The target is HPr, a small phosphocarrier protein from Bacillota that relays phosphoryl groups in bacterial sugar uptake. The site is a largely nonpolar patch on its helices, bordered by a strand and loops.

Target sequence: MIEKTVKIENELGLHARPAALFVRECSKYKSEIYLKKNDFQINAKSIMGIMAMGISEGDEVEIIVDGPDEERAMSEIVKVLEEL

Starting minibinder, 71 residues: SIAEEVAELLKLLDNRLAESILRDAIAEYREARRKQPGEASRRTLERSRELIEELGRQIREWKRRGGPDNQ

A model of the two together, with the target as the first chain:
């Protein structure tokens, strides 16, 4: 299990389109992937969960990855968040 | 607005995928209610419920207005 906190720099945060791109990347991996904000944790492979969390530019979120490909998954999803 | 966010999401999806997402979102909402009942969780759960209701409403409305096919 790997945990990392990232700051969302994307101007739009993780709303509809950015959220869909992020979920698509997360769904490539066998690991369980969660986002945590303000003590609320959601499944990062859930587009509705991410939209419900209401992630805006400047928010800090914790990424939790647990599984057989967790290292590659963490690396790639952080890259996706940075490239949004 | 919730309605605008859901409308934008639906533009990225086809109807079969949208129905699957709705079904999964309902299951995840129920699970989240069990795990994290704090105040922050309640706000997110309320938003999740609103998104689910709106997605369901827009899917039903799309079907009535004669979307890609009749059924």
């Amino acid at each position: 299990m790997i945990e990392k906190t990232v700051k969302i720099e994307n101007e739009l945060g993780l709303h509809a389109r950015p959220a869909a791109l992020f979920v698509r990347e997360c769904s490539k991996y066998k690991s369980e992937i969660y986002l945590k904000k303000n003590d609320f944790q959601i499944n990062a492979k859930s587009i509705m969960g991410i939209m419900a969390m209401g992630i805006s530019e400047g928010d800090e979120v914790e990424i939790i990855v647990d599984g057989p490909d967790e290292e590659r998954a963490m690396s790639e999803i952080v890259k996706v968040l940075e490239e949004l | 607005s919730i309605a605008e966010e859901v409308a934008e999401l639906l533009k990225l999806l086809d109807n079969r995928l949208a129905e699957s997402i709705l079904r999964d979102a309902i299951a995840e909402y129920r699970e989240a209610r069990r795990k994290q009942p704090g105040e922050a969780s309640r706000r997110t759960l309320e938003r999740s419920r609103e998104l689910i209701e709106e997605l369901g409403r827009q899917i039903r409305e799309w079907k009535r207005r004669g979307g890609p096919d009749n059924q």

At the start, the binder's first helix lies against the target's Ala16, Arg17 and Met51, and its second meets Ser46, Ile47 and Met48. A binder loop reaches the target's strand at Phe40 and Gln41, while the third helix covers target Phe40, Met48, Met51 and Ala52.

All structures and binding effects described here are computer predictions, with no laboratory measurement behind them. Each mutant makes swaps in the reference, the best binder design so far, and is compared with it.

## Positions 8 and 44

Q: What happens with Glu8 to Asp and Thr44 to Ile?

A: The mutant ranks about the same, so the starting design remains the reference. In the third helix, Ile44 keeps threonine's contacts with target Phe40 and Ala52 and adds Met53. In the first, the shorter Asp8 only grazes target Ala16, and binder Gln36 stops resting against target Phe40. These gains and losses may cancel.

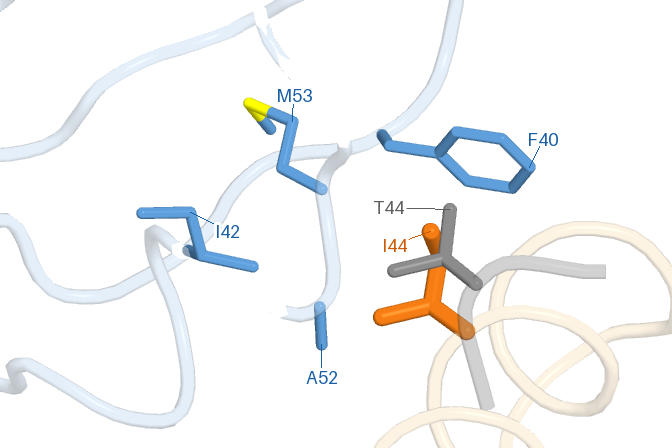
Thr44 to Ile, with the old side chain gray, the new one orange, and target Phe40, Ile42, Ala52 and Met53 blue. Only one of the repeated predictions is pictured each time, with dashes for its possible hydrogen bonds; some don't hold up in repeat predictions, and the text doesn't count them.

## Positions 8 and 28

Q: How about Glu8 to Arg with Glu28 to Gly?

A: The modelled interface deteriorates sharply, leaving no reliable placement for the binder. Glycine cannot make the side-chain hydrogen bond from Glu28 to target Ser46, and it may loosen the second helix. Arg8 reverses a charge beside target Ala16, so either swap could be responsible.

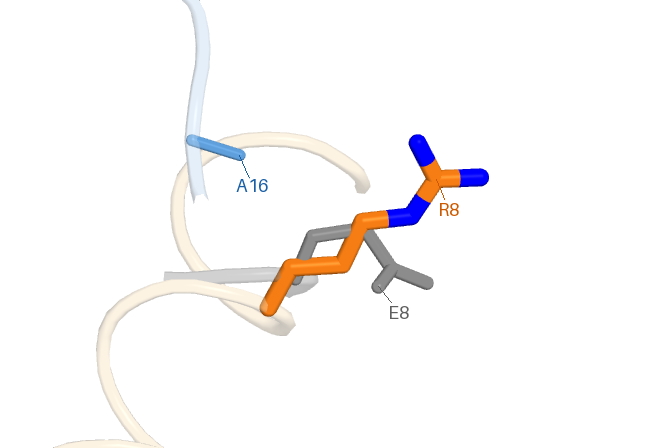
Glu8 to Arg beside target Ala16.

## Positions 5 and 51

Q: What do Glu5 to Leu and Leu51 to Ile do?

A: This pair ranks far lower, and its new contacts are uncertain. In the reference, Glu5 only skims the target, while Leu51 in the third helix nestles against target Met51 and Ala52. Isoleucine is similarly greasy but branches closer to the backbone, which may spoil that fit.

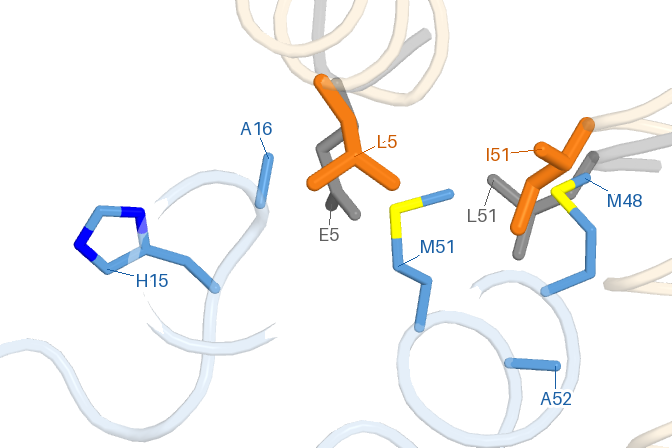
Leu51 to Ile and Glu5 to Leu, with target His15, Ala16, Met48, Met51 and Ala52.

## Positions 32 and 51

Q: And Ala32 to Phe with Leu51 to Asn?

A: It ranks far lower, with no dependable pose. Asparagine puts a polar amide where leucine meets nonpolar target side chains, a likely cost. In the second helix, Ala32 just brushes target Phe40, and a bulky ring there might also crowd the interface.

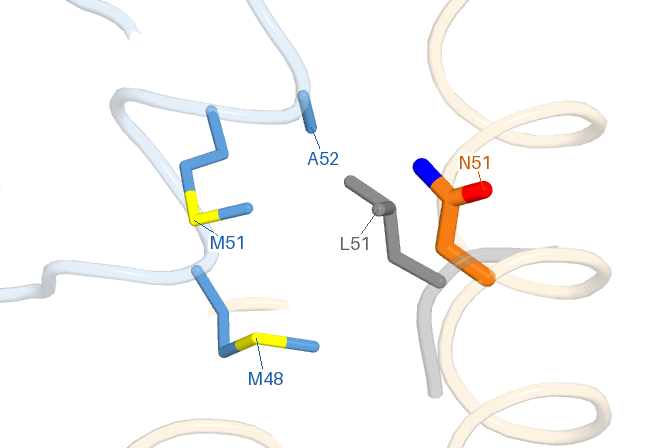
Leu51 to Asn, laid onto the reference's pose, with target Met48, Met51 and Ala52.

## Positions 9 and 28

Q: Where do Leu9 to Phe and Glu28 to Asp lead?

A: The modelled interface deteriorates, and the binder's position becomes uncertain. Phenylalanine may be too large for the spot where Leu9, in the first helix, meets target Met51. Aspartate keeps the charge of Glu28 but may fall short of target Ser46.

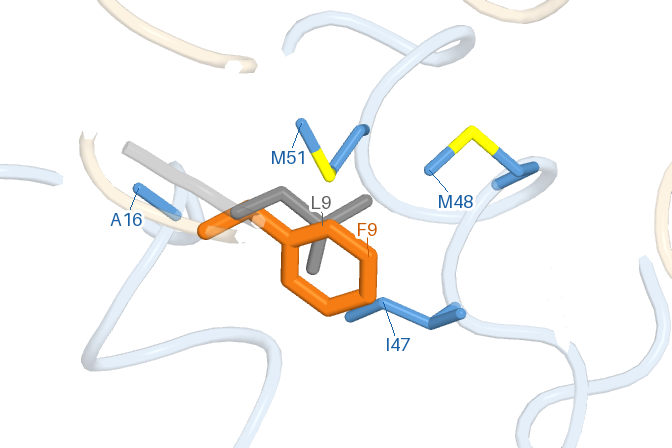
Leu9 to Phe among target Ala16, Ile47, Met48 and Met51.

## Positions 9 and 51

Q: What if Leu9 to Phe comes with Leu51 to Ile?

A: The mutant ranks far lower and cannot be placed with confidence. Both original leucines touch target Met51, so reshaping them together may disturb the fit around that methionine from two sides.

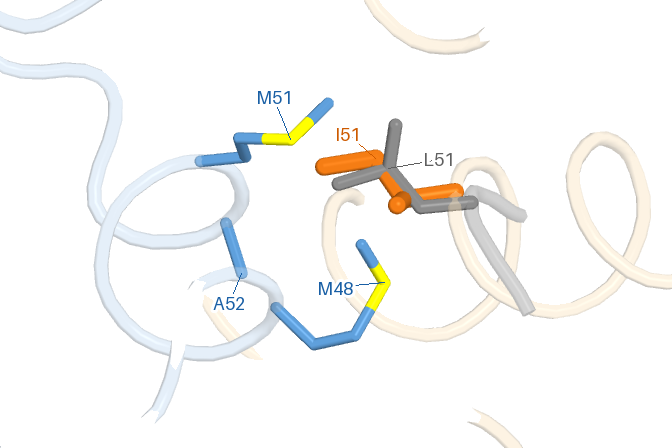
Leu51 to Ile with target Met48, Met51 and Ala52.

## Positions 47 and 52

Q: How does the third helix take Arg47 to Phe and Ile52 to Phe?

A: The modelled interface deteriorates greatly, and no clear pose emerges. Arg47 normally leans on target Ala52 and hydrogen bonds to the backbone of target Met51, a bond that a phenyl ring cannot supply. Binder Ile52 hardly reaches target Met48, and extra bulk there could disturb the binder's own packing.

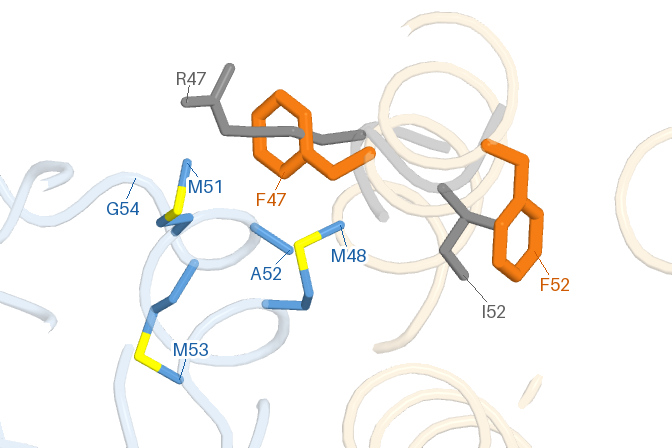
Arg47 to Phe and Ile52 to Phe, laid onto the reference's pose, near target Met48, Met51 and Ala52.

## Positions 12 and 36

Q: What follows from Leu12 to Glu and Gln36 to Met?

A: The design ranks lower. Leu12, in the first helix, lies along target Arg17, so glutamate might seem a natural salt-bridge partner, but there is no trustworthy pose to show one. Leucine may suit the arginine's hydrocarbon stretch better. In the loop, methionine removes the amide of Gln36, a residue that hydrogen bonds to the backbone of target Gln41.

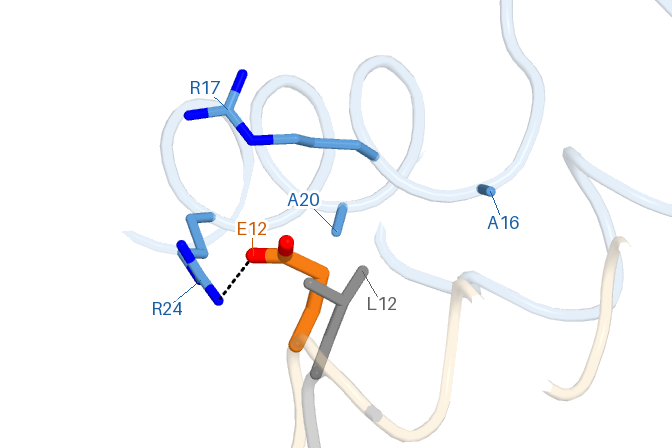
Leu12 to Glu with target Ala16, Arg17, Ala20 and Arg24.

## Positions 25 and 40

Q: What about Ala25 to Val plus Ala40 to Met?

A: This mutant ranks far lower, with its placement unresolved. Ala25 in the second helix sits against target Met48, and Ala40 in the third against target Asn38. Larger side chains may not fit, and valine is also less comfortable in a helix than alanine.

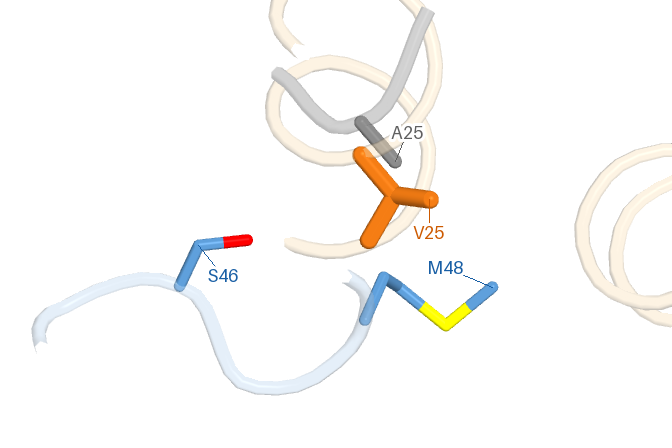
Ala25 to Val, laid onto the reference's pose, with target Ser46 and Met48.

## Positions 44 and 48

Q: How do Thr44 to Val and Ser48 to Val fare?

A: The ranking is essentially unchanged. Val44 still touches target Phe40 and Ala52. A helical turn away, Val48 meets target Met48 and Ala52, where serine only grazes the latter. Binder Leu9 also gains target Ile47, but losses elsewhere, including the hydrogen bond from binder Arg47, may offset the added packing.

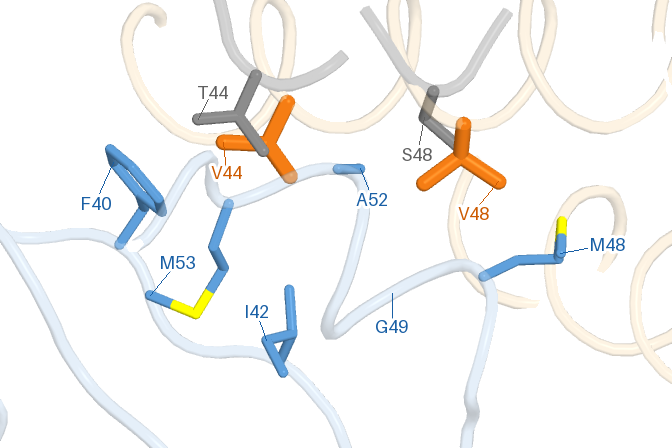
Thr44 to Val and Ser48 to Val, near target Phe40, Met48, Gly49 and Ala52.

## Positions 40 and 44

Q: What comes of Ala40 to Gln and Thr44 to Leu?

A: The mutant ranks about level with the reference. Leu44 adds target Met53 to the contacts threonine makes, while Gln40 largely loses alanine's contact with target Asn38. Once again, a greasier side chain at binder position 44 comes with no net gain.

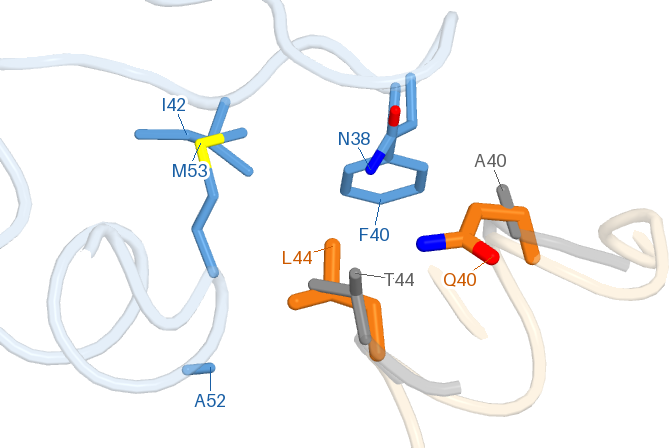
Thr44 to Leu and Ala40 to Gln, near target Asn38, Phe40, Ala52 and Met53.

## Positions 8 and 40

Q: And Glu8 to Gln with Ala40 to His?

A: The modelled interface deteriorates. His40 keeps the contact with target Asn38, but Gln8 only skims target Ala16, and binder Ile21 loses its packing against target Met48. Those losses, or the missing negative charge, may explain the drop.

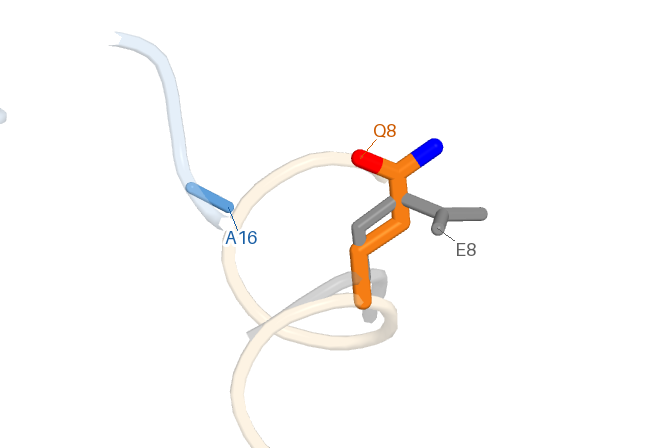
Glu8 to Gln beside target Ala16.

## Positions 8 and 51

Q: What is the effect of Glu8 to Lys and Leu51 to Asn?

A: The pair ranks far lower and yields no credible pose. Asparagine again seems a poor substitute for leucine against target Met51 and Ala52, although the charge reversal near target Ala16 may contribute.

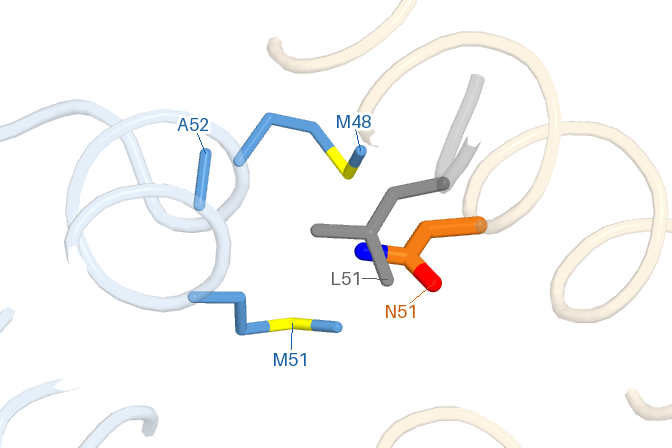
Leu51 to Asn with target Met48, Met51 and Ala52.

## Positions 32 and 44

Q: What happens with Ala32 to Leu and Thr44 to Ile?

A: The ranking holds about steady, and the starting design is still the reference. Leu32 turns a glancing touch on target Phe40 into real packing, and Ile44 again reaches target Met53. Binder Leu9 loses target Met51, however, which may balance the additions.

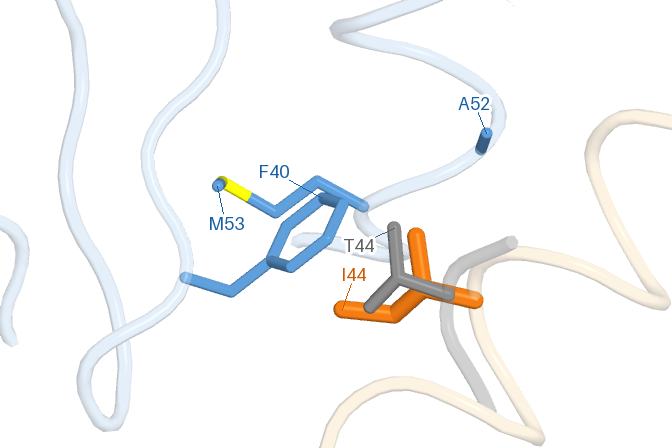
Thr44 to Ile with target Phe40, Ala52 and Met53.

## Positions 8 and 51 again

Q: How does Glu8 to Tyr work alongside Leu51 to Ile?

A: The modelled interface deteriorates severely, and the new contacts cannot be read reliably. Tyrosine brings bulk and removes a charge near target Ala16. Still, Ile51 accompanies a large drop with each partner swap, suggesting that leucine's shape matters as well as its greasiness.

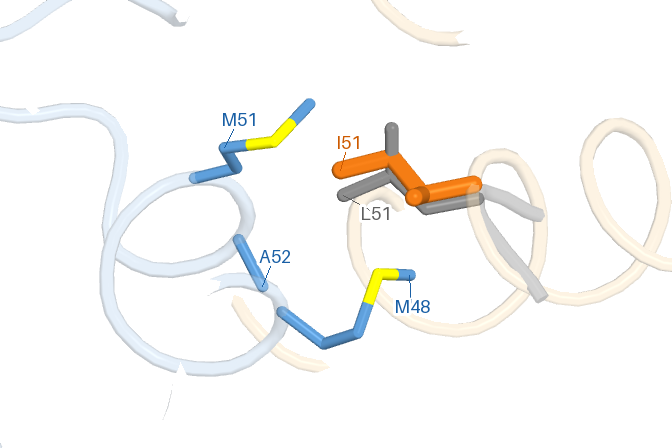
Leu51 to Ile near target Met48, Met51 and Ala52.

## Positions 36 and 48

Q: What do Gln36 to His and Ser48 to Phe do?

A: The mutant ranks far higher and becomes the reference, carrying both swaps forward. Where Ser48 scarcely reaches target Ala52, Phe48 spreads across target Met48, Gly49 and Ala52. Glycine and alanine take up little room, plausibly leaving a shallow hollow for the ring.

In the loop, His36 keeps the contact with target Phe40 and the hydrogen bond to the backbone of target Gln41, and now packs against Gln41 too. Binder Glu28 settles against target Ser46, while binder Leu9 and Thr44 lose target Met51 and Ala52, respectively. Neither swap is tested alone, so the credit belongs to the pair.

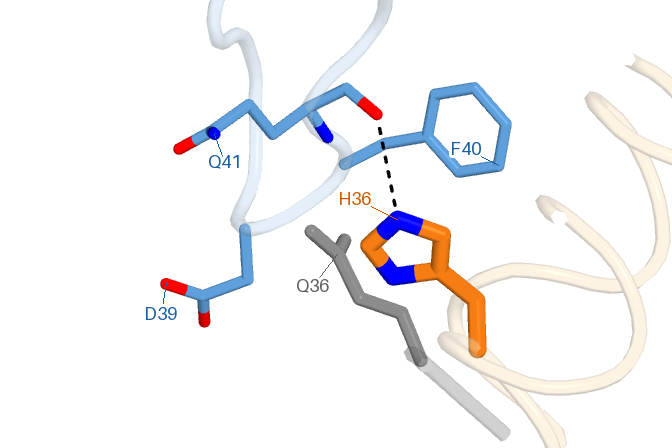
Gln36 to His with target Asp39, Phe40 and Gln41.

## Positions 36 and 41

Q: What about His36 to Phe with Ser41 to Thr?

A: It ranks about the same, so neither swap is kept. Phe36 lies against target Phe40 and Gln41 but gives up the backbone hydrogen bond. In the third helix, Thr41 keeps target Phe40 and adds Asp39. The bond may be dispensable, or the new packing may compensate for it.

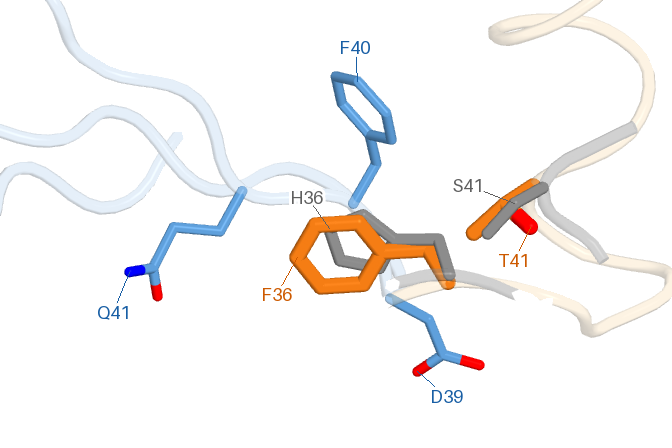
His36 to Phe and Ser41 to Thr, with target Asp39, Phe40 and Gln41.

## Positions 51 and 55

Q: Where do Leu51 to Thr and Leu55 to Lys lead?

A: The design ranks far lower, without a convincing pose. These leucines sit a helical turn apart and together cover target Met48, Met51 and Ala52. A small polar residue and a charged one probably match that oily surface poorly.

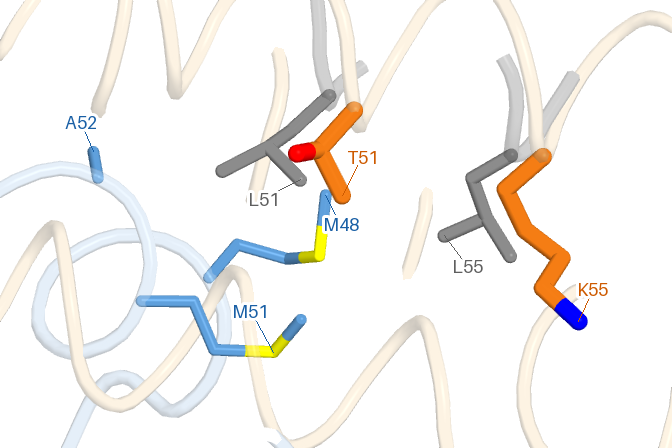
Leu51 to Thr and Leu55 to Lys, laid onto the reference's pose, with target Met48, Met51 and Ala52.

## Positions 15 and 50

Q: How do Asn15 to Leu and Glu50 to Arg fare?

A: The modelled interface improves, and both swaps enter the reference. Neither position, in the second and third helices respectively, holds a consistent target contact before or after. Binder Leu9 gains target Ile47 and binder Glu8 loses target Ala16, but the contacts do not explain the result. An effect on the binder's own fold or charge is possible.

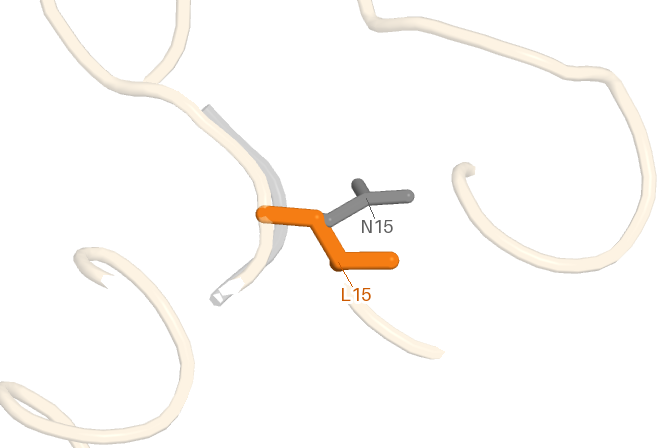
Asn15 to Leu, with no target residue near enough to draw.

## What HPr wants from a binder

The best design combines Asn15 to Leu, Gln36 to His, Ser48 to Phe and Glu50 to Arg. It ranks far higher than the start, and its interface is predicted with confidence.

Final sequence: SIAEEVAELLKLLDLRLAESILRDAIAEYREARRKHPGEASRRTLERFRRLIEELGRQIREWKRRGGPDNQ

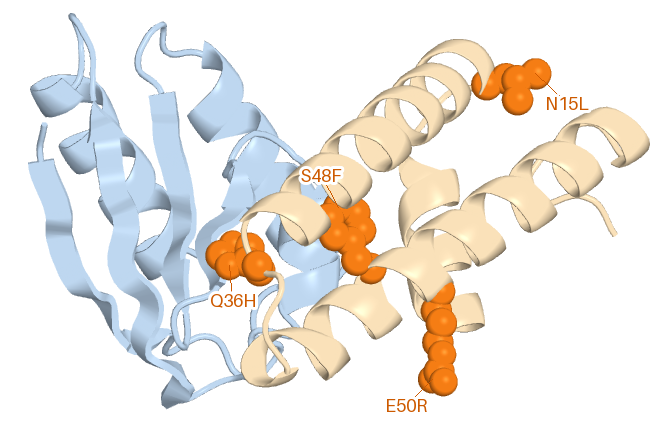
The whole final complex, with the target pale blue, the binder pale orange and side chains that differ from the start as orange spheres.

The predictions favor a well-fitted nonpolar cover over the target's Ile47, Met48, Gly49, Met51 and Ala52. The binder supplies it with an aromatic ring at 48, leucines at 9, 51 and 55, Ile21 and a small Ala25. At the target's strand, the predictions favor a ring at binder position 36, with histidine or phenylalanine both plausible, while binder Ser41, Thr44 and Leu45 surround target Phe40. Binder position 44 also accepts valine, isoleucine or leucine without clear benefit.

Around this core, the favored binder keeps Leu12 against target Arg17, along with hydrogen bonds from Glu28 to target Ser46 and from Arg47 to the backbone of target Met51. Its Leu15 and Arg50 appear to help indirectly, as a pair.

Because swaps come in pairs, warnings about single positions are inferences. The strongest is to leave binder Leu51 alone, since every mutant that replaces it, even with isoleucine, ranks far lower. More tentatively, the predictions favor keeping charge off the nonpolar core, avoiding extra bulk at binder positions 9 and 25, and preserving the long polar side chains at 28 and 47.